Side-chain swaps in a nanobody against a PadR family regulator

The starting design is a nanobody modelled against a PadR family transcriptional regulator from Methylobacteriaceae, lying across two helical stretches and the C-terminal tail. Structures and changes in binding are all computed, and none is measured at the bench. Numbering runs sequentially along each chain.

Target: MADGLFRFIYAPSMGKLKPVYLYRLRLLYAAPRYYAPQSINHYLEKRGLIRRTGRALPARRHEEYEITEAGRSAFDAALAAPD

Starting design: EVQLQASGGGFVQPGGSLRLSCAASGADFDYYTAGWFRQAPGKEREFVSAIVGYRSGRHYYADSVKGRFTISRDNSKNTVYLQMNSLRAEDTATYYCAWRDIRRPSNGYTYWGQGTQVTVSS

Modelled complex:
């Protein structure tokens, strides 16, 4: 029998974050960063875990992203969960 | 190399309290989640509580211990605590602390201390 709250947070039906997304959240947890268009950021942005700050590099192909409070919460929950 | 030492277990009557400690060496708290787990004889190890580093400070508890157990940390002593109040017979178990490197999120809890026995009995 699984723990109630923790199972809810980490239940498979909630879309457990794959490592590639956790590593990206870790980087953005530390500081905002510039990225060219890429699917990792699109995935996280669509789910509200990161957002664009509105700043861009002169080439306009890179945009600055930052982690949201929802992103910090999702990262922390993933790192608290048992294996 | 991270090394963990759990202590503070003992015998206590139902309704009593104990405070477990988990001292760590070789690690910076900001880069780890610290967790408490427990295992009674013949049962699977179960999650009890966790506190996330990385300036978050978020706490997590198993439903069975919410309201009775409090996890905390003292960064100056590199130590995590589990305050256990209103103890019940079903809390009897060996308690283990474990640390998880948040910089390697796919690795899970990889550093484990030796257990400390908690026995709740009349």
């Amino acid at each position: 029998m699984a723990d109630g709250l923790f199972r809810f947070i980490y239940a498979p039906s909630m879309g457990k974050l794959k490592p590639v997304y956790l590593y990206r959240l870790r980087l953005l947890y530390a500081a905002p960063r510039y990225y060219a268009p890429q699917s990792i950021n699109h995935y996280l942005e669509k789910r509200g875990l990161i957002r664009r700050t509105g700043r861009a590099l002169p080439a306009r192909r890179h945009e600055e992203y930052e982690i949201t409070e929802a992103g910090r919460s999702a990262f922390d929950a993933a790192l608290a969960a048992p294996d | 190399e991270v090394q963990l030492q759990a202590s503070g277990g003992g015998f206590v009557q139902p309704g009593g309290s104990l405070r477990l400690s988990c001292a760590a060496s070789g690690a910076d708290f900001d880069y780890y989640t610290a967790g408490w787990f427990r295992q009674a004889p013949g049962k699977e190890r179960e999650f009890v509580s966790a506190i996330v580093g990385y300036r978050s400070g978020r706490h997590y508890y198993a439903d069975s211990v919410k309201g009775r157990f409090t996890i905390s940390r003292d960064n100056s002593k590199n130590t995590v605590y589990l305050q256990m109040n209103s103890l019940r017979a079903e809390d009897t178990a060996t308690y283990y602390c474990a640390w998880r490197d948040i910089r390697r999120p796919s690795n899970g809890y990889t550093y484990w201390g030796q257990g400390t026995q908690v026995t709740v009995s009349s």

The binder's CDR2 meets target Glu69 and Asp76, while its framework covers target Ala77, Ala80 and Pro82. CDR3 reaches from target Leu22 and Tyr23 across Leu79 to the tail. Each candidate is compared with the working design, the best so far.

Should arginine 55 go to lysine and isoleucine 102 to threonine, predicted recognition improves. In CDR2, Lys55 grazes target Ala30, where arginine had no steady partner. In CDR3, Thr102 keeps isoleucine's contact with target Leu79 but gives up Phe75. These contacts hardly explain the gain, and both swaps are kept.

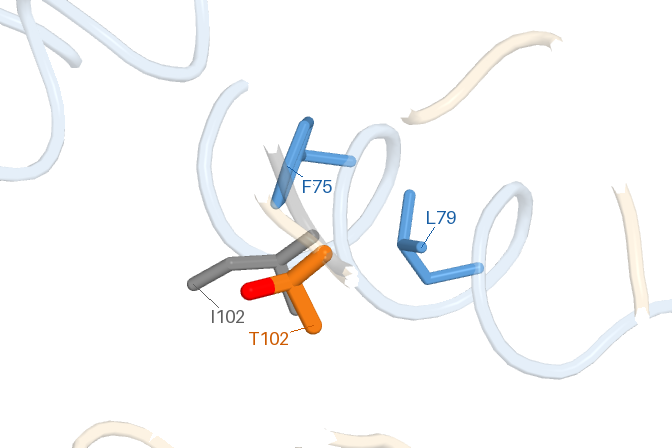
Isoleucine 102 to threonine beside target Phe75 and Leu79, with the old side chain gray, the new orange and target residues blue. These views use one predicted model apiece and draw its polar contacts as dashes; the description keeps to bonds found in a majority of the models.

The candidate with arginine 104 changed to phenylalanine is predicted to grip about as tightly. Either side chain only brushes target Tyr23, suggesting that this CDR3 position contributes little. The working design stands.

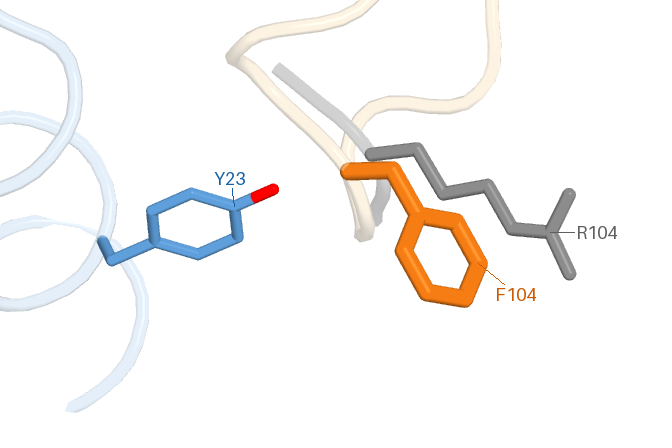
Arginine 104 to phenylalanine beside target Tyr23.

Consider arginine 100 to alanine, which greatly hurts predicted binding. This CDR3 arginine rests on target Leu79 and hydrogen-bonds to the backbone of Ala78, Leu79 and Ala81, probably capping the helix end with its positive charge. Alanine cannot do this, and the model finds no reliable placement for the binder.

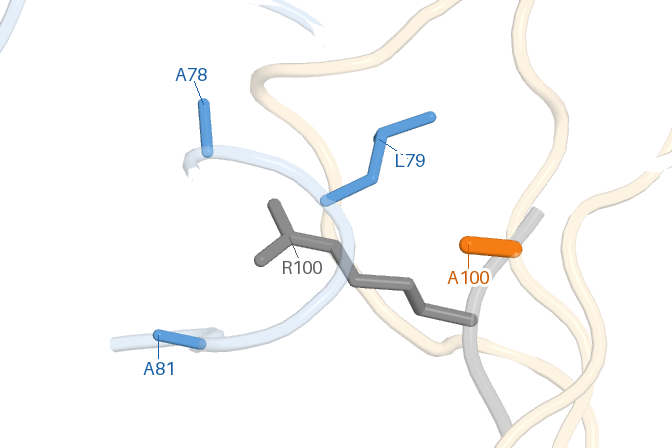
Arginine 100 to alanine beside target Ala78, Leu79 and Ala81.

Put simply, threonine 33 to valine with serine 106 to glycine makes the binder stick more tightly in the model. Val33 in CDR1 settles against target Leu79 and Ala80, which threonine only skimmed, plausibly because a methyl suits that nonpolar patch better than a hydroxyl. Gly106 in CDR3 gives up serine's packing on target Pro19 and hydrogen bond to Tyr23. Neither swap can be credited alone, and both carry forward.

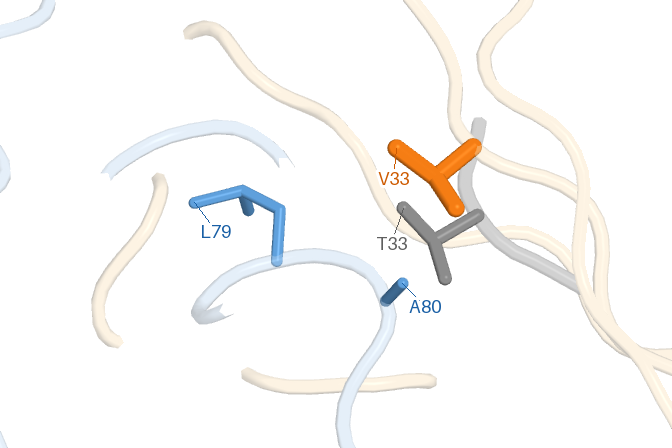
Threonine 33 to valine beside target Leu79 and Ala80.

Should glycine 106 become leucine and tyrosine 109 methionine, predicted recognition deteriorates sharply. Tyr109 in CDR3 lies against target Ala80, hydrogen-bonds to its backbone, and makes a main-chain bond to Asp83. Methionine lacks the ring and hydroxyl, while leucine adds bulk near target Pro19. Either could explain why no dependable pose emerges.

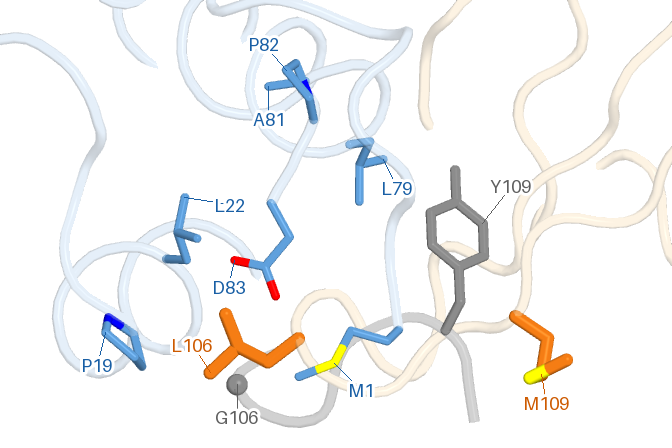
Tyrosine 109 to methionine and glycine 106 to leucine, with target residues including Pro19, Leu79 and Asp83.

The arginine 104 to serine form is expected to hold the target about as well. Serine, too, merely skims target Tyr23, so neither size nor charge seems important here. The swap is not kept.

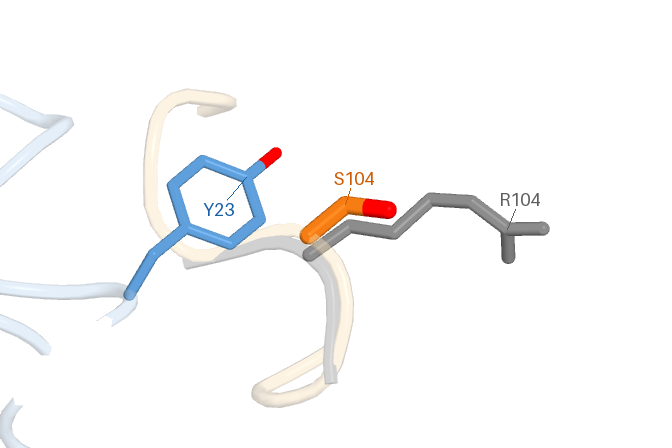
Arginine 104 to serine beside target Tyr23.

Take glycine 57 to aspartate, which helps predicted binding. Neither residue steadily touches the target, but nearby in CDR2, Tyr54 gains packing and a hydrogen bond with target Arg26, and Lys55 comes to rest on Tyr29. Binder Val33 loses target Ala80. The benefit may come indirectly, through the loop's shape, and Asp57 joins the working design.

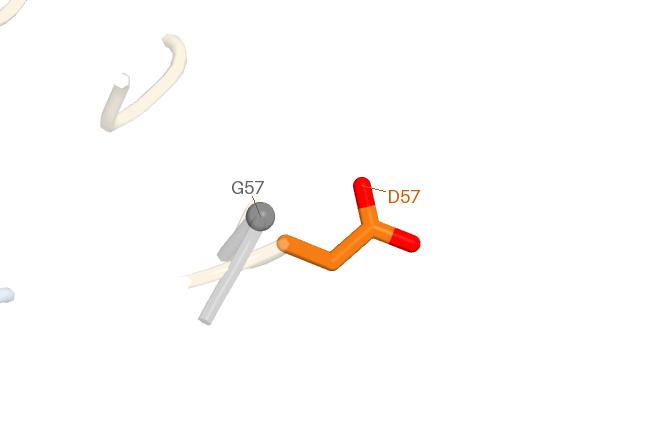
Glycine 57 to aspartate, with no target residue near enough to draw.

In short, tyrosine 31 to tryptophan with tyrosine 54 to aspartate leaves the binder sticking far less tightly in the model, with no trustworthy pose. Tyr31 in CDR1 only grazed target Arg26, whereas Tyr54 bonded to it and lay against both Arg26 and Tyr29. Losing the latter ring is the likelier cause, though tryptophan may contribute.

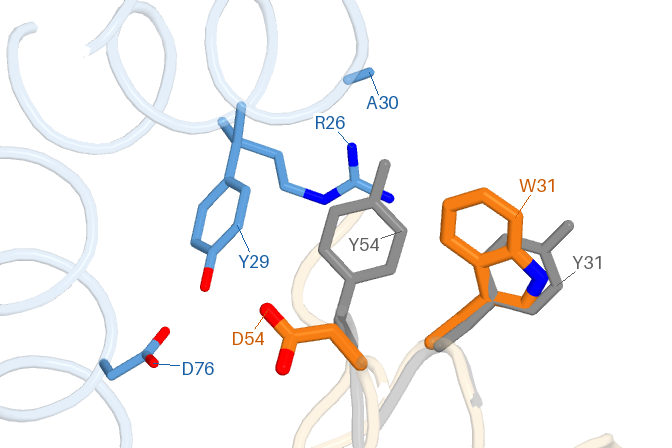
Tyrosine 54 to aspartate and tyrosine 31 to tryptophan, with target Arg26, Tyr29, Ala30 and Asp76.

If tyrosine 31 becomes histidine and arginine 58 threonine, predicted recognition falls steeply. His31 brushes target Arg26 as tyrosine did. In CDR2, however, Arg58 formed salt bridges with target Glu69 and Asp76 and leaned on Ser73, while threonine manages only a hydrogen bond to Asp76. That acidic patch probably needs the long, positive side chain.

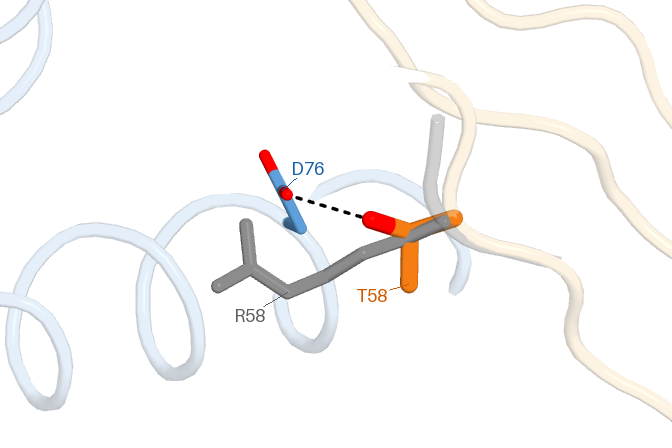
Arginine 58 to threonine beside target Asp76.

The candidate combining lysine 55 to arginine with arginine 103 to tryptophan is predicted to grip less tightly. Arg55 trades lysine's backbone bonds at target Tyr29 and Ala30 for salt bridges with Glu69 and Asp76, but nears the like charge of Arg72. Trp103 in CDR3 presses on target Tyr23, Arg26 and Leu27, where arginine made little contact. The pose shifts, parting binder Tyr54 from target Arg26 and binder Ser56 from Asp76, so the new contacts apparently cost more than they bring.

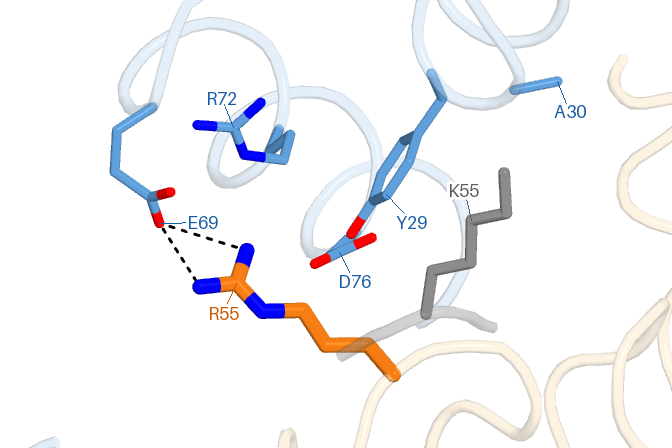
Lysine 55 to arginine, with target Tyr29, Ala30, Glu69, Arg72 and Asp76.

Now consider proline 105 to phenylalanine, which severely hurts predicted binding. Both residues meet target Leu22, Tyr23, Phe75 and Leu79 from CDR3, yet binder Tyr54, Lys55 and Arg100 each lose a hydrogen bond. The larger ring may fit this hydrophobic pocket only by displacing the binder.

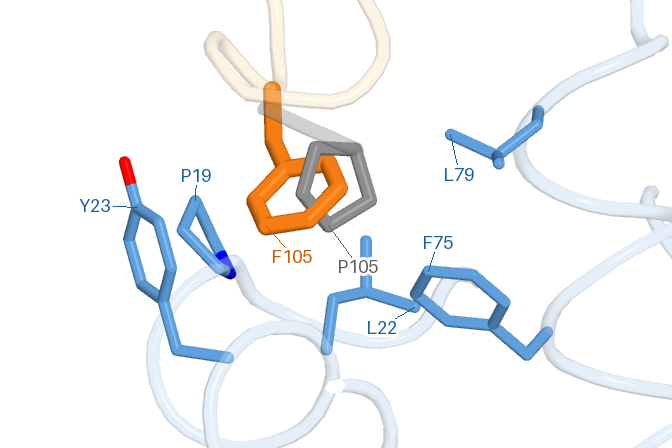
Proline 105 to phenylalanine, with target Pro19, Leu22, Tyr23, Phe75 and Leu79.

Simply put, proline 105 to isoleucine makes the modelled binder stick much less tightly. Isoleucine reaches the same pocket and adds a main-chain bond to target Tyr23, but binder Tyr54 and Thr102 lose hydrogen bonds to target Arg26. Hydrophobicity seems insufficient without proline's compactness or rigid backbone.

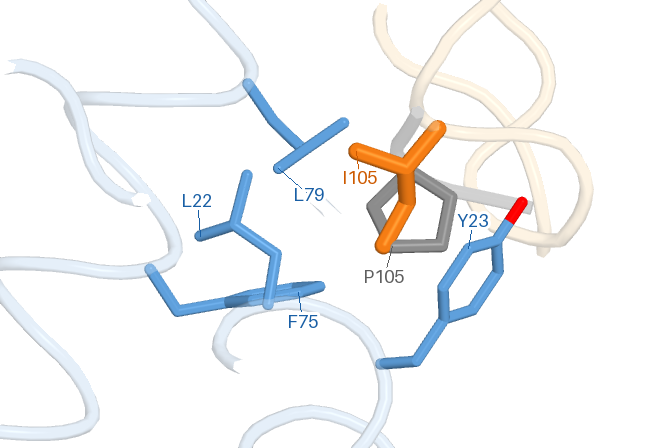
Proline 105 to isoleucine, with target Leu22, Tyr23, Phe75 and Leu79.

Should alanine 50 and proline 105 both become phenylalanine, predicted recognition deteriorates greatly, and the binder cannot be placed with confidence. Ala50 in CDR2 sits against target Ala80, where a ring may not fit. Since Phe105 is damaging alone, the share owed to Phe50 is unknown.

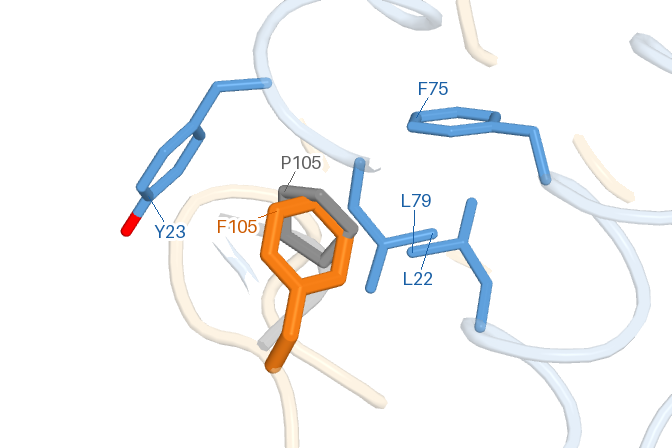
Proline 105 to phenylalanine amid target Leu22, Tyr23, Phe75 and Leu79.

The valine 33 to leucine form has a far weaker predicted grip. Leucine touches target Ala80 as well as Leu79, but binder Arg100 loses its bond to the backbone of target Ala78. The longer side chain may crowd the helix end.

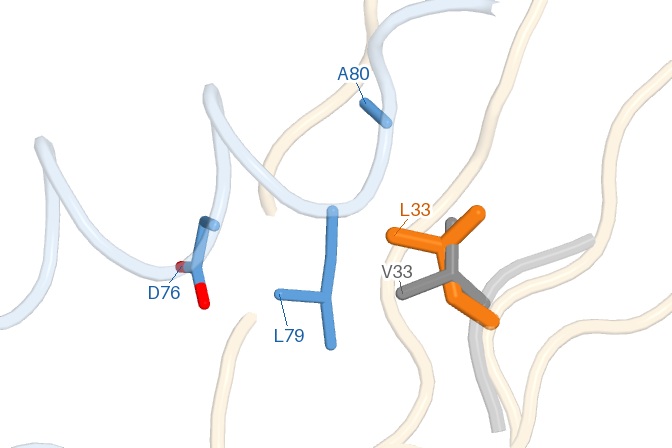
Valine 33 to leucine, with target Asp76, Leu79 and Ala80.

Turn to glycine 106 to arginine with tyrosine 109 to lysine, a pair that badly hurts predicted binding and yields no credible pose. Lysine offers a charge that might suit target Asp83, but removes the ring lying on Ala80. Arginine adds bulk near target Pro19 and Tyr23, and the two effects cannot be separated.

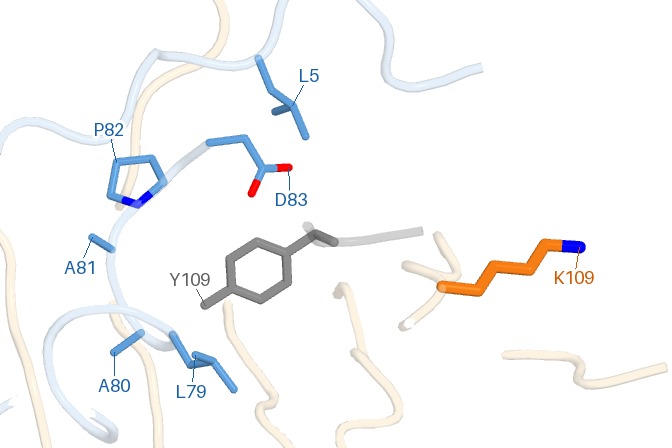
Tyrosine 109 to lysine, with target residues including Ala80, Pro82 and Asp83.

Put plainly, alanine 50 to valine with proline 105 to tyrosine makes the binder stick far less well in the prediction, leaving its placement uncertain. Valine enlarges the side chain facing target Ala80, but replacing the pocket's proline may be explanation enough.

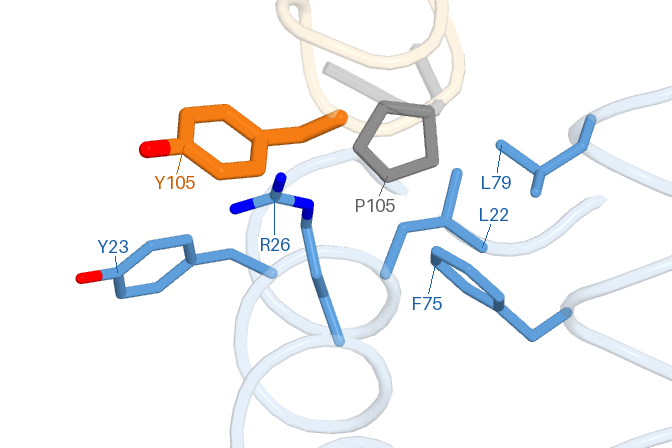
Proline 105 to tyrosine, with target Leu22, Tyr23, Arg26, Phe75 and Leu79.

If arginine 100 becomes lysine and threonine 102 reverts to isoleucine, predicted recognition drops sharply and no firm pose remains. In the working design, Arg100 also forms a salt bridge with target Asp83, and Thr102 hydrogen-bonds to target Arg26. Lysine keeps the charge but probably cannot span the backbone oxygens as arginine does, while isoleucine lacks threonine's hydroxyl. Both losses may count.

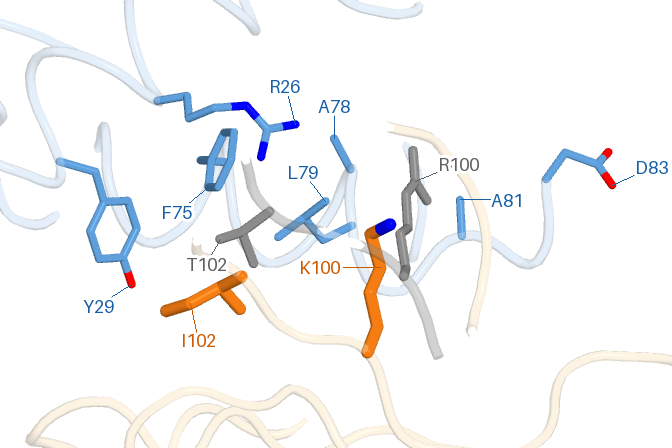
Arginine 100 to lysine and threonine 102 to isoleucine, with target residues including Arg26, Leu79 and Asp83.

The tyrosine 109 to glutamate form is predicted to grip far less tightly, without a convincing pose. This swap alone removes the ring and hydroxyl that engaged target Ala80. Repulsion from target Asp83 may contribute, but the missing tyrosine is common to the methionine and lysine candidates too.

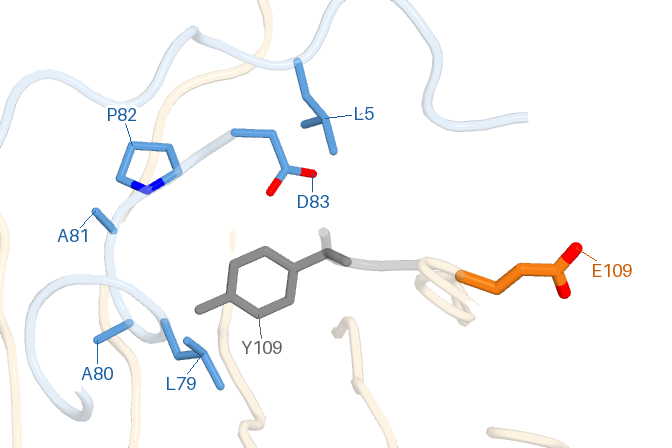
Tyrosine 109 to glutamate, with target residues including Ala80, Pro82 and Asp83.

The best design therefore carries Val33, Lys55, Asp57, Thr102 and Gly106. Its interface is confidently modelled, and its predicted binding is far better than the start's.

Final design: EVQLQASGGGFVQPGGSLRLSCAASGADFDYYVAGWFRQAPGKEREFVSAIVGYKSDRHYYADSVKGRFTISRDNSKNTVYLQMNSLRAEDTATYYCAWRDTRRPGNGYTYWGQGTQVTVSS

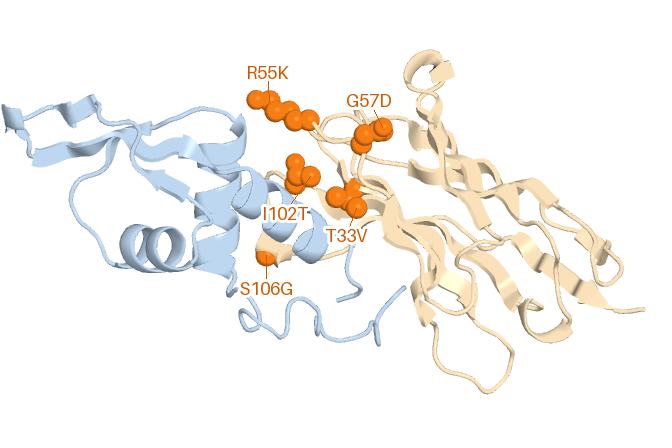
The final complex, with the target pale blue, the binder pale orange and changed side chains as orange spheres.

The predictions favor a binder that encloses the end of the target's last helix, with arginine at 100 for the exposed backbone, tyrosine at 109 against Ala80, and a compact valine at 33 against Leu79. They favor proline at 105 for the hydrophobic pocket, and aspartate over glycine at 57. Paired swaps suggest, less firmly, arginine at 58 for the acidic patch, tyrosine at 54 and threonine at 102 for target Arg26, lysine at 55, and small residues at 50 and 106. Position 104 appears tolerant. What they discourage is added bulk at 33 or 105, and new contacts gained at the expense of the existing hydrogen bonds.